The target was an S-adenosyl methyltransferase from Actinoplanes: MTELPARENRAFLQRAVRFLAEEARVDQFLDIGAGLPTAGNTHEIAQRRVPYARVVYVDNDPKVGVHARRLLTGTATYIEEDLRNPGAILDHPLLKETLDLNRPVGLILIAVLHLLPDHARAREIVRELLAALPSGSYLAATNITLDHGVPGEPTTVPGGGRARSRAEFAEFFTGLGLIGPGIVPVSEWLPEVPAHQRPAPEQVAVYGAVGRKP

The starting design was a 93-residue helical minibinder: MKEYKKYEKVLKEMLKELKKAGASKELIELAKFVKKQIKNVPGYSKKFEKKAIKEHNKRAKKAKKADSSNETLSIILLLGVLLILILQKASQQ

Predicted complex (target, then binder):
Amino acid sequence: MTELPARENRAFLQRAVRFLAEEARVDQFLDIGAGLPTAGNTHEIAQRRVPYARVVYVDNDPKVGVHARRLLTGTATYIEEDLRNPGAILDHPLLKETLDLNRPVGLILIAVLHLLPDHARAREIVRELLAALPSGSYLAATNITLDHGVPGEPTTVPGGGRARSRAEFAEFFTGLGLIGPGIVPVSEWLPEVPAHQRPAPEQVAVYGAVGRKP
Amino acid sequence: MKEYKKYEKVLKEMLKELKKAGASKELIELAKFVKKQIKNVPGYSKKFEKKAIKEHNKRAKKAKKADSSNETLSIILLLGVLLILILQKASQQ
Repeated sequence: MTELPARENRAFLQRAVRFLAEEARVDQFLDIGAGLPTAGNTHEIAQRRVPYARVVYVDNDPKVGVHARRLLTGTATYIEEDLRNPGAILDHPLLKETLDLNRPVGLILIAVLHLLPDHARAREIVRELLAALPSGSYLAATNITLDHGVPGEPTTVPGGGRARSRAEFAEFFTGLGLIGPGIVPVSEWLPEVPAHQRPAPEQVAVYGAVGRKP
Repeated sequence: MKEYKKYEKVLKEMLKELKKAGASKELIELAKFVKKQIKNVPGYSKKFEKKAIKEHNKRAKKAKKADSSNETLSIILLLGVLLILILQKASQQ
């Protein structure tokens, strides 16, 4: 068995992007904090259903950018920028060349929001990104959680970053219409395997959700 | 069975995958530290908890210095979550 939380985050990404491409008919994606694009990434999933889907990947690691530019062709591209600087992402020439921000966009923030320890700032970043996107756009996001520990105990986590409660995670989706089961452990969001084949929530320790901008 | 012992399998699998992926020595040592706490928590106290969290932060800083990728940072945070869950379950005993 591979690293369970990472596997479940990736499986959630795949299910969320598949939903956005197939059911929501989204053909443009902004995927922030993606790392090196590999098999089963956003563009591969989206383009199976929407061959001309446009994808912009954003990561702040310069080593990722060198390899990504060699691997990506056509309507998928890569931007070296930091989630902490949403204006720089939104104003980037390659983003403007690749995405039409007058049409719905799937905003993908998977496994990155927990790297933002200041909750007020994290909320501002997400709000700024969503404000630039039109009605009908979607947010798909995840965050590490401690909620499956002992009730009433502190949620501060060593090692930097921020584990978030369900309530804190829900604040990223303020004003959005939650899809399917809403905010659940990632393994339980529109699952494709039966319950007995899914890990317990405390083994996953990650919330996921998809919300639509009205 | 003590609730905190169920995390031993998770951490064993994480260690196996980290070694296979060629993770930094510092990240592997952090994961080993967290797993070791499962054996140490029968002696749980608030003082033990504070020391474990402080040691975790020290090791996490070293691991971040060795590799600052988003993937490594997420694993460090996850190991912090697992440590807290272990300590919380131990405190209920």

The site was built mostly from target loops. The binder's fourth helix ran across it, from target A111, H114 and L115, past I144 and L146, to V150. Its third helix lay against target P158 and G159, while its first reached the target's N-terminus and E202.

All structures and outcomes here came from computer predictions, with nothing measured in the lab. Each step mutated the best binder so far, called the reference.

## Step 1: N57Q

Due to N57Q, the predicted interaction was reinforced. In the third helix, asparagine had rested against target P158 and hydrogen-bonded to the backbone of G159. The longer glutamine kept only the proline contact, while binder E17 left target T2 and formed a salt bridge with R7. That distant pairing may have helped, since the local contacts did not explain the gain. This variant became the reference.

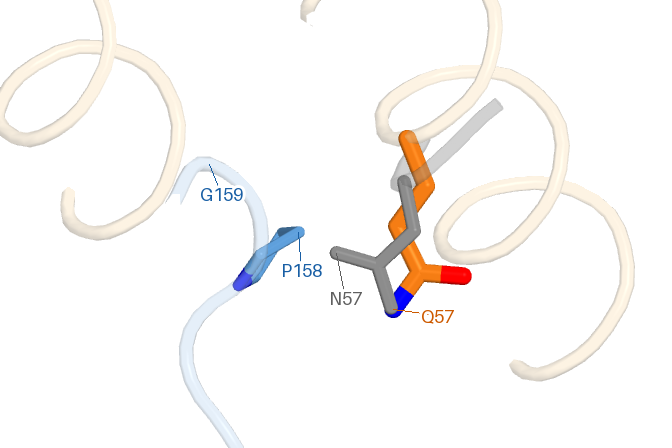
N57Q beside target P158 and G159, with the old side chain in gray, the new one in orange and target residues in blue. These views use one predicted model apiece and draw its polar contacts as dashes; the text counts only contacts that most of the models share.

## Step 2: E17D and L82F

With E17D and L82F, the binder's modelled hold on the target tightened. In the first helix, the shorter aspartate gave up packing against target L4 and R7 but kept the salt bridge to R7, which binder E13 now joined. In the fourth helix, L82 had lacked a steady partner, whereas phenylalanine reached target P5, Q203 and A205. The ring plausibly filled spare room, although neither mutation was tested alone. Both were carried forward.

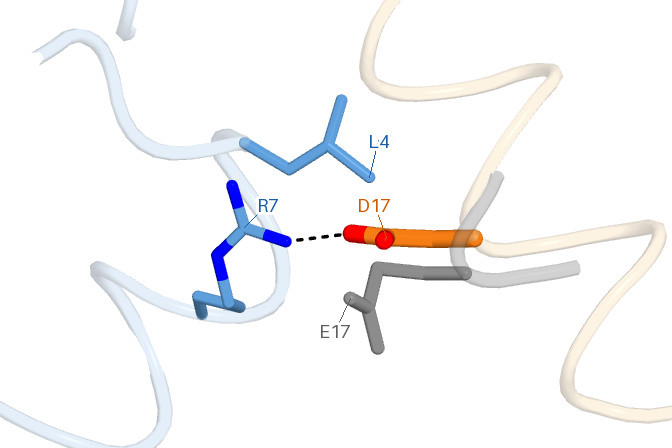
E17D beside target L4 and R7.

## Step 3: L77I

Here L77I lowered predicted binding. This fourth-helix leucine had nestled among target H114, I144, V157 and G161. Isoleucine lost V157 and picked up L115 and G160, while binder Q88 lost its hydrogen bond and E13 its salt bridge. A side chain branched nearer the backbone apparently fitted less well, despite being similarly hydrophobic. The reference kept leucine.

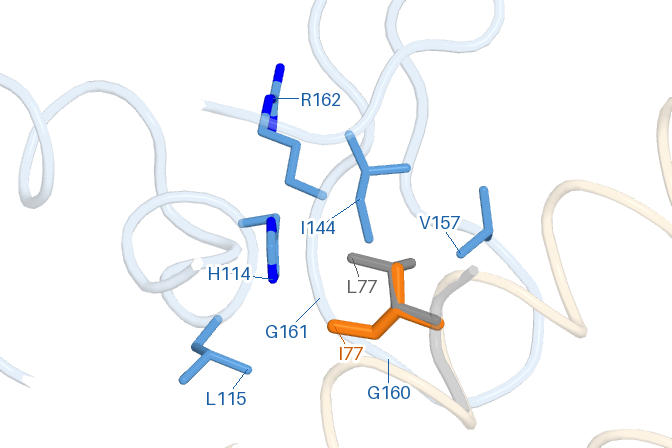
L77I among target H114, L115, I144, V157, G160 and G161.

## Step 4: S74N

Due to S74N, the computed interaction was undermined. Serine, early in the fourth helix, had hydrogen-bonded to target H114 and the backbone of A111. Asparagine made both bonds too, but its packing moved from H114 to A111, and binder K89 lost a hydrogen bond to the backbone of target H148. The extra bulk may have nudged the helix. Serine stayed.

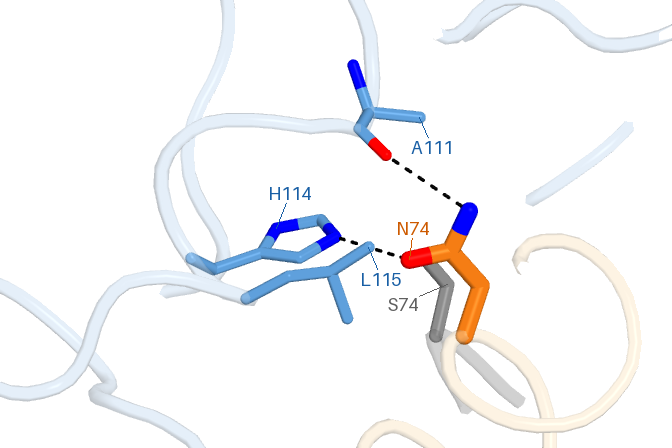
S74N beside target A111, H114 and L115.

## Step 5: L78A

With L78A, the predicted hold was essentially unchanged. Leucine had leaned from the fourth helix onto target P5 and I144, while alanine only grazed I144. Those hydrophobic contacts therefore seemed dispensable, but removing them brought no clear benefit, and the reference stood.

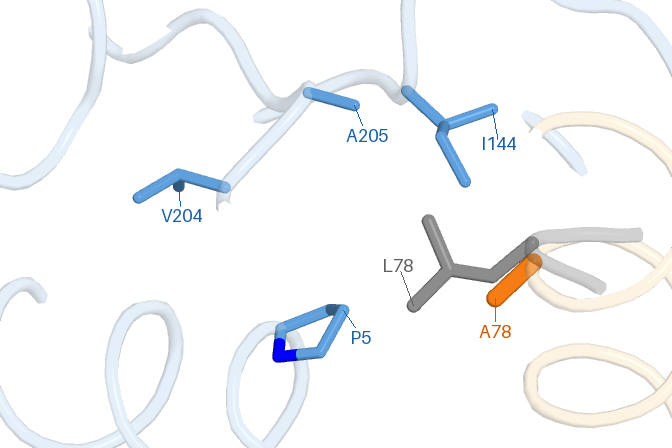
L78A near target P5, I144, V204 and A205.

## Step 6: D17M and S74V

Here D17M and S74V sharply lowered predicted binding. The binder could no longer be placed reliably, so its new contacts were unknown. Methionine lacks the charge that had paired D17 with target R7, and valine lacks the hydroxyl that suited S74 to target A111 and H114. Either loss could have mattered, and neither mutation was kept.

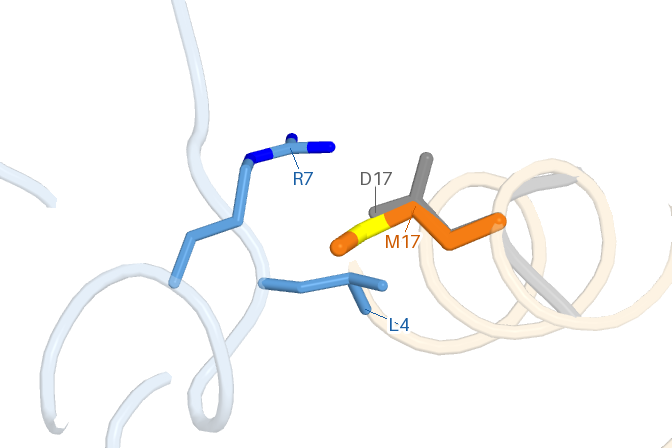
D17M near target L4 and R7, with the variant overlaid on the reference pose.

## Step 7: S69H

S69H left the modelled interaction undisturbed. In the loop before the fourth helix, serine had only brushed target D61. Histidine lay against that aspartate and hydrogen-bonded to it. The new bond may have done little more than replace bonds to water, and the mutation was not adopted.

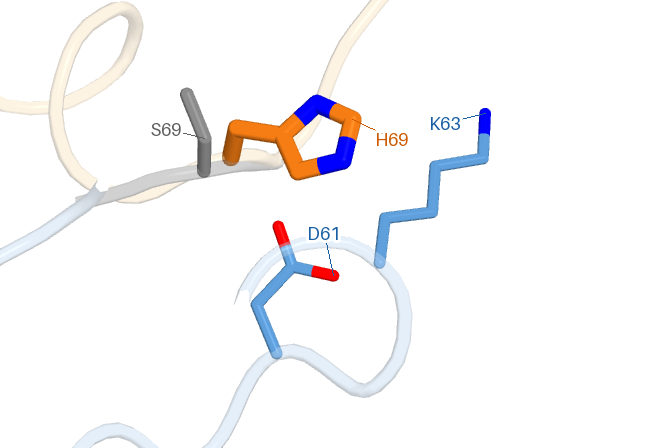
S69H beside target D61 and K63.

## Step 8: M14L and Q57L

With M14L and Q57L, the predicted hold loosened greatly. In the first helix, M14 had skimmed target L4 and P5, and leucine settled against L4. At position 57, leucine largely lost glutamine's contact with target P158. The whole binder shifted, pairing its N70 with target D59 and its E71 with target R10, while its I76 left target G159. The new polar contacts apparently could not compensate for the move. Both mutations were dropped, their separate effects unresolved.

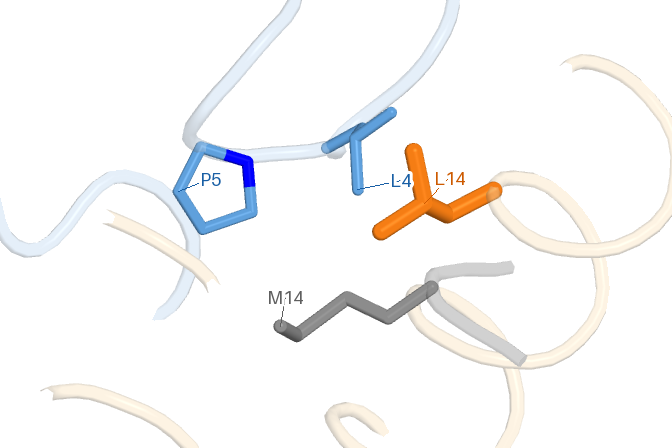
M14L beside target L4 and P5.

## Step 9: M14I and Q88K

Here M14I and Q88K kept predicted binding steady. Isoleucine made firmer contact with target P5 than methionine had. Late in the fourth helix, lysine stayed against target V150 and E153, exchanging glutamine's hydrogen bond to the V150 backbone for a salt bridge with E153. Meanwhile, binder E13 lost its bridge to target R7. Gains and losses may have cancelled, and the reference remained.

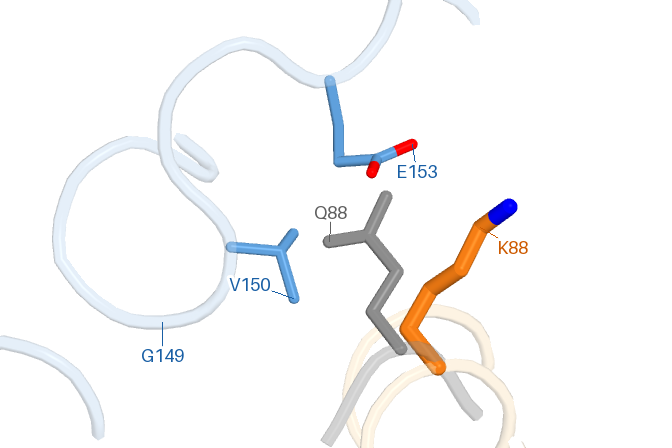
Q88K beside target G149, V150 and E153.

## Step 10: K6Y and I53D

Due to K6Y and I53D, the computed interaction weakened. In the first helix, K6 had formed a salt bridge with target E202, whereas the uncharged tyrosine rested on Q203. In the third helix, I53 had covered target P158, but aspartate found no lasting partner. Losing the charge pair, the hydrophobic contact or both could explain the decline. The mutations were set aside.

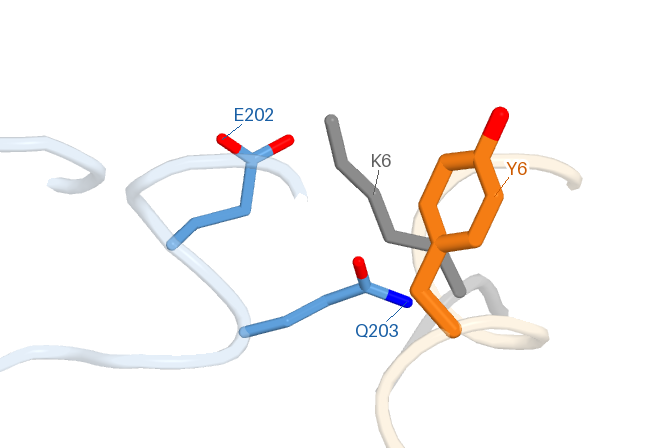
K6Y beside target E202 and Q203.

## Step 11: G80I and V81Y

With G80I and V81Y, the modelled hold loosened drastically. Midway along the fourth helix, G80 had lightly touched target V157 and P158, and V81 had fitted against I144, L146 and V157. The variant had no dependable placement. Two much larger side chains probably crowded this close approach, though either might have been enough. Neither was retained.

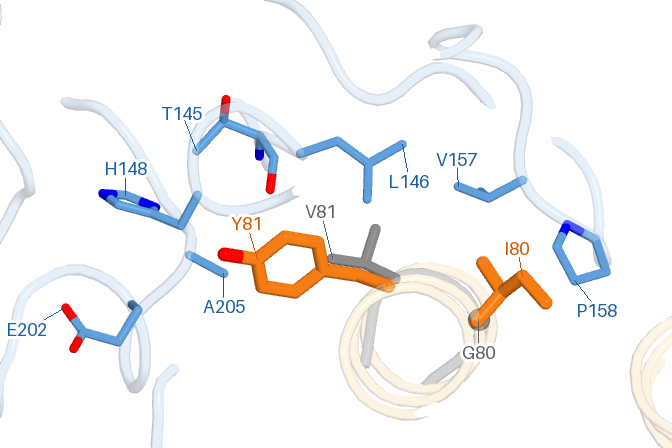
G80I and V81Y near target L146, V157 and P158, with the variant overlaid on the reference pose.

## Step 12: K35L and K64L

Here K35L and K64L raised predicted binding. Position 35, in the second helix, had no stable target contact before or after. In the third helix, K64 had hydrogen-bonded to the backbone of target G159, and leucine put no contact in its place. Elsewhere, binder A21 met target L4, and binder L73 and L77 met target L115, although L77 left I144. The benefit may have been indirect, as the mutated residues' own contacts did not explain it. The pair entered the reference.

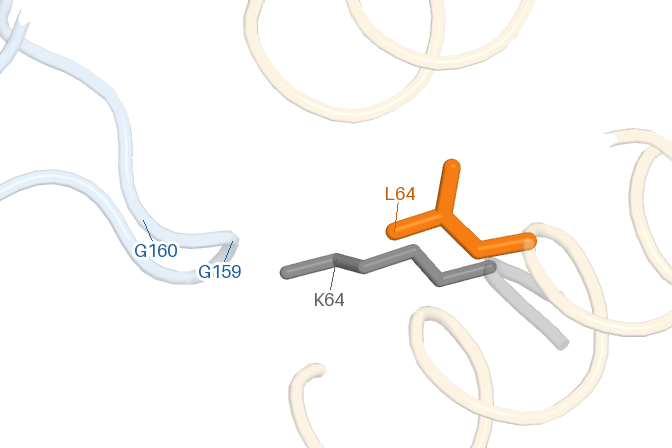
K64L near target G159 and G160.

## Step 13: Y7K and F82W

Due to Y7K and F82W, the predicted interaction was severely undermined. In the first helix, Y7 had lain against target E202, which lysine scarcely reached. Tryptophan added a hydrogen bond to the backbone of target Q203 but lost phenylalanine's contact with A205. Binder K6 also lost its salt bridge to target E202. Together, the mutations seemed to unsettle this whole patch, and both were discarded.

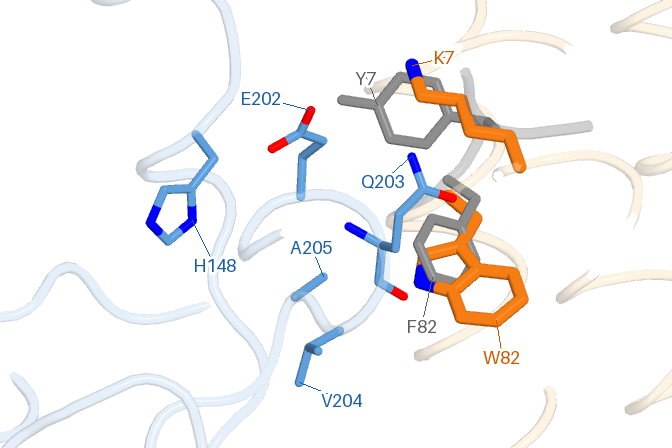
Y7K and F82W near target H148, E202, Q203 and A205.

## Step 14: L85D

With L85D, the computed hold became far looser. Leucine in the fourth helix had sat against target L146, and the variant gave no trustworthy bound arrangement. Aspartate would bring a charge onto that hydrophobic surface, where shedding its surrounding water would likely be costly. Leucine was retained.

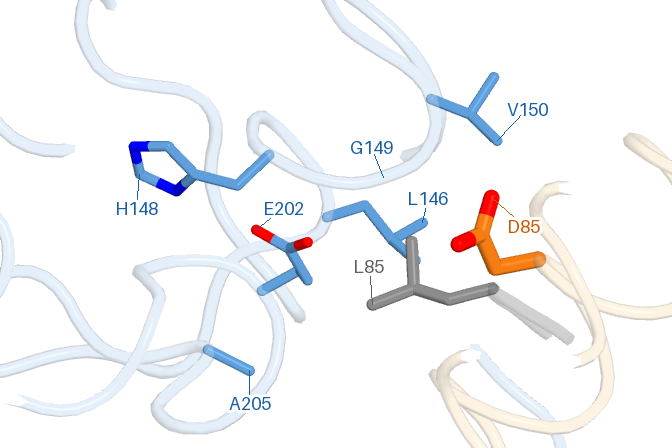
L85D near target L146, H148 and V150, with the variant overlaid on the reference pose.

## Step 15: I75K

Here I75K greatly lowered predicted binding. Isoleucine had linked the fourth helix to target P5, while lysine made no consistent contact. Binder D17 also lost its salt bridge to target R7, and binder A21 and F82 parted from target L4 and A205, respectively. The isoleucine may have helped seat the target's N-terminal segment. The reference did not change.

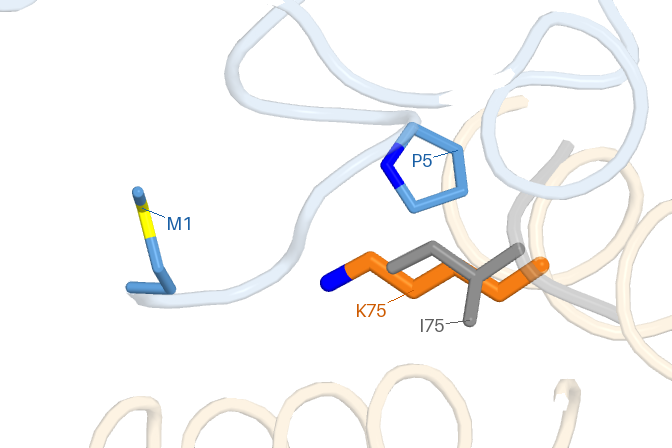
I75K near target M1 and P5.

## The resulting design

The best design came from step 12 and carried E17D, K35L, N57Q, K64L and L82F. It was predicted to bind far better than the start, and its sequence was: MKEYKKYEKVLKEMLKDLKKAGASKELIELAKFVLKQIKNVPGYSKKFEKKAIKEHQKRAKKALKADSSNETLSIILLLGVFLILILQKASQQ

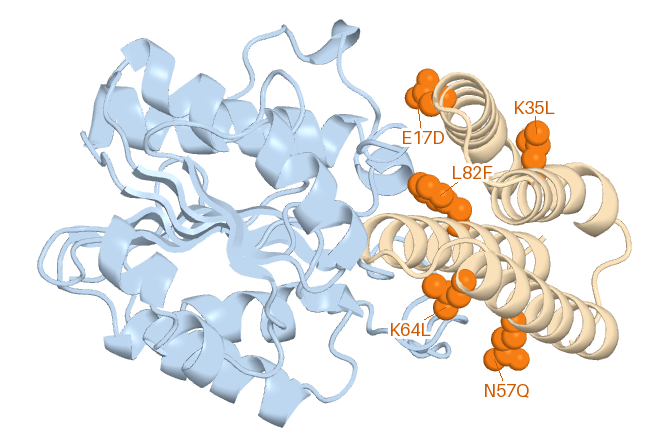
The final complex, with the target in pale blue, the binder in pale orange and side chains that differ from the start as orange spheres.

## What this target wanted

The predictions favored a closely fitted, largely hydrophobic fourth helix: isoleucine at 75 against target P5, leucine at 77 between target H114 and V157, and leucine at 85 against target L146. A small hydrogen-bonding serine suited position 74, beside target A111 and H114. Positions 69 and 78 were more forgiving, and in the third helix glutamine was preferred to asparagine at 57, next to target P158.

Paired mutations gave less direct support for keeping positions 80 and 81 compact, for phenylalanine at 82 near target A205, for an acidic residue at 17 facing target R7, and for lysine at 6 and tyrosine at 7 beside target E202. The predictions argued against lysine at 75, aspartate at 85, and extra bulk where the fourth helix already lay close to the target.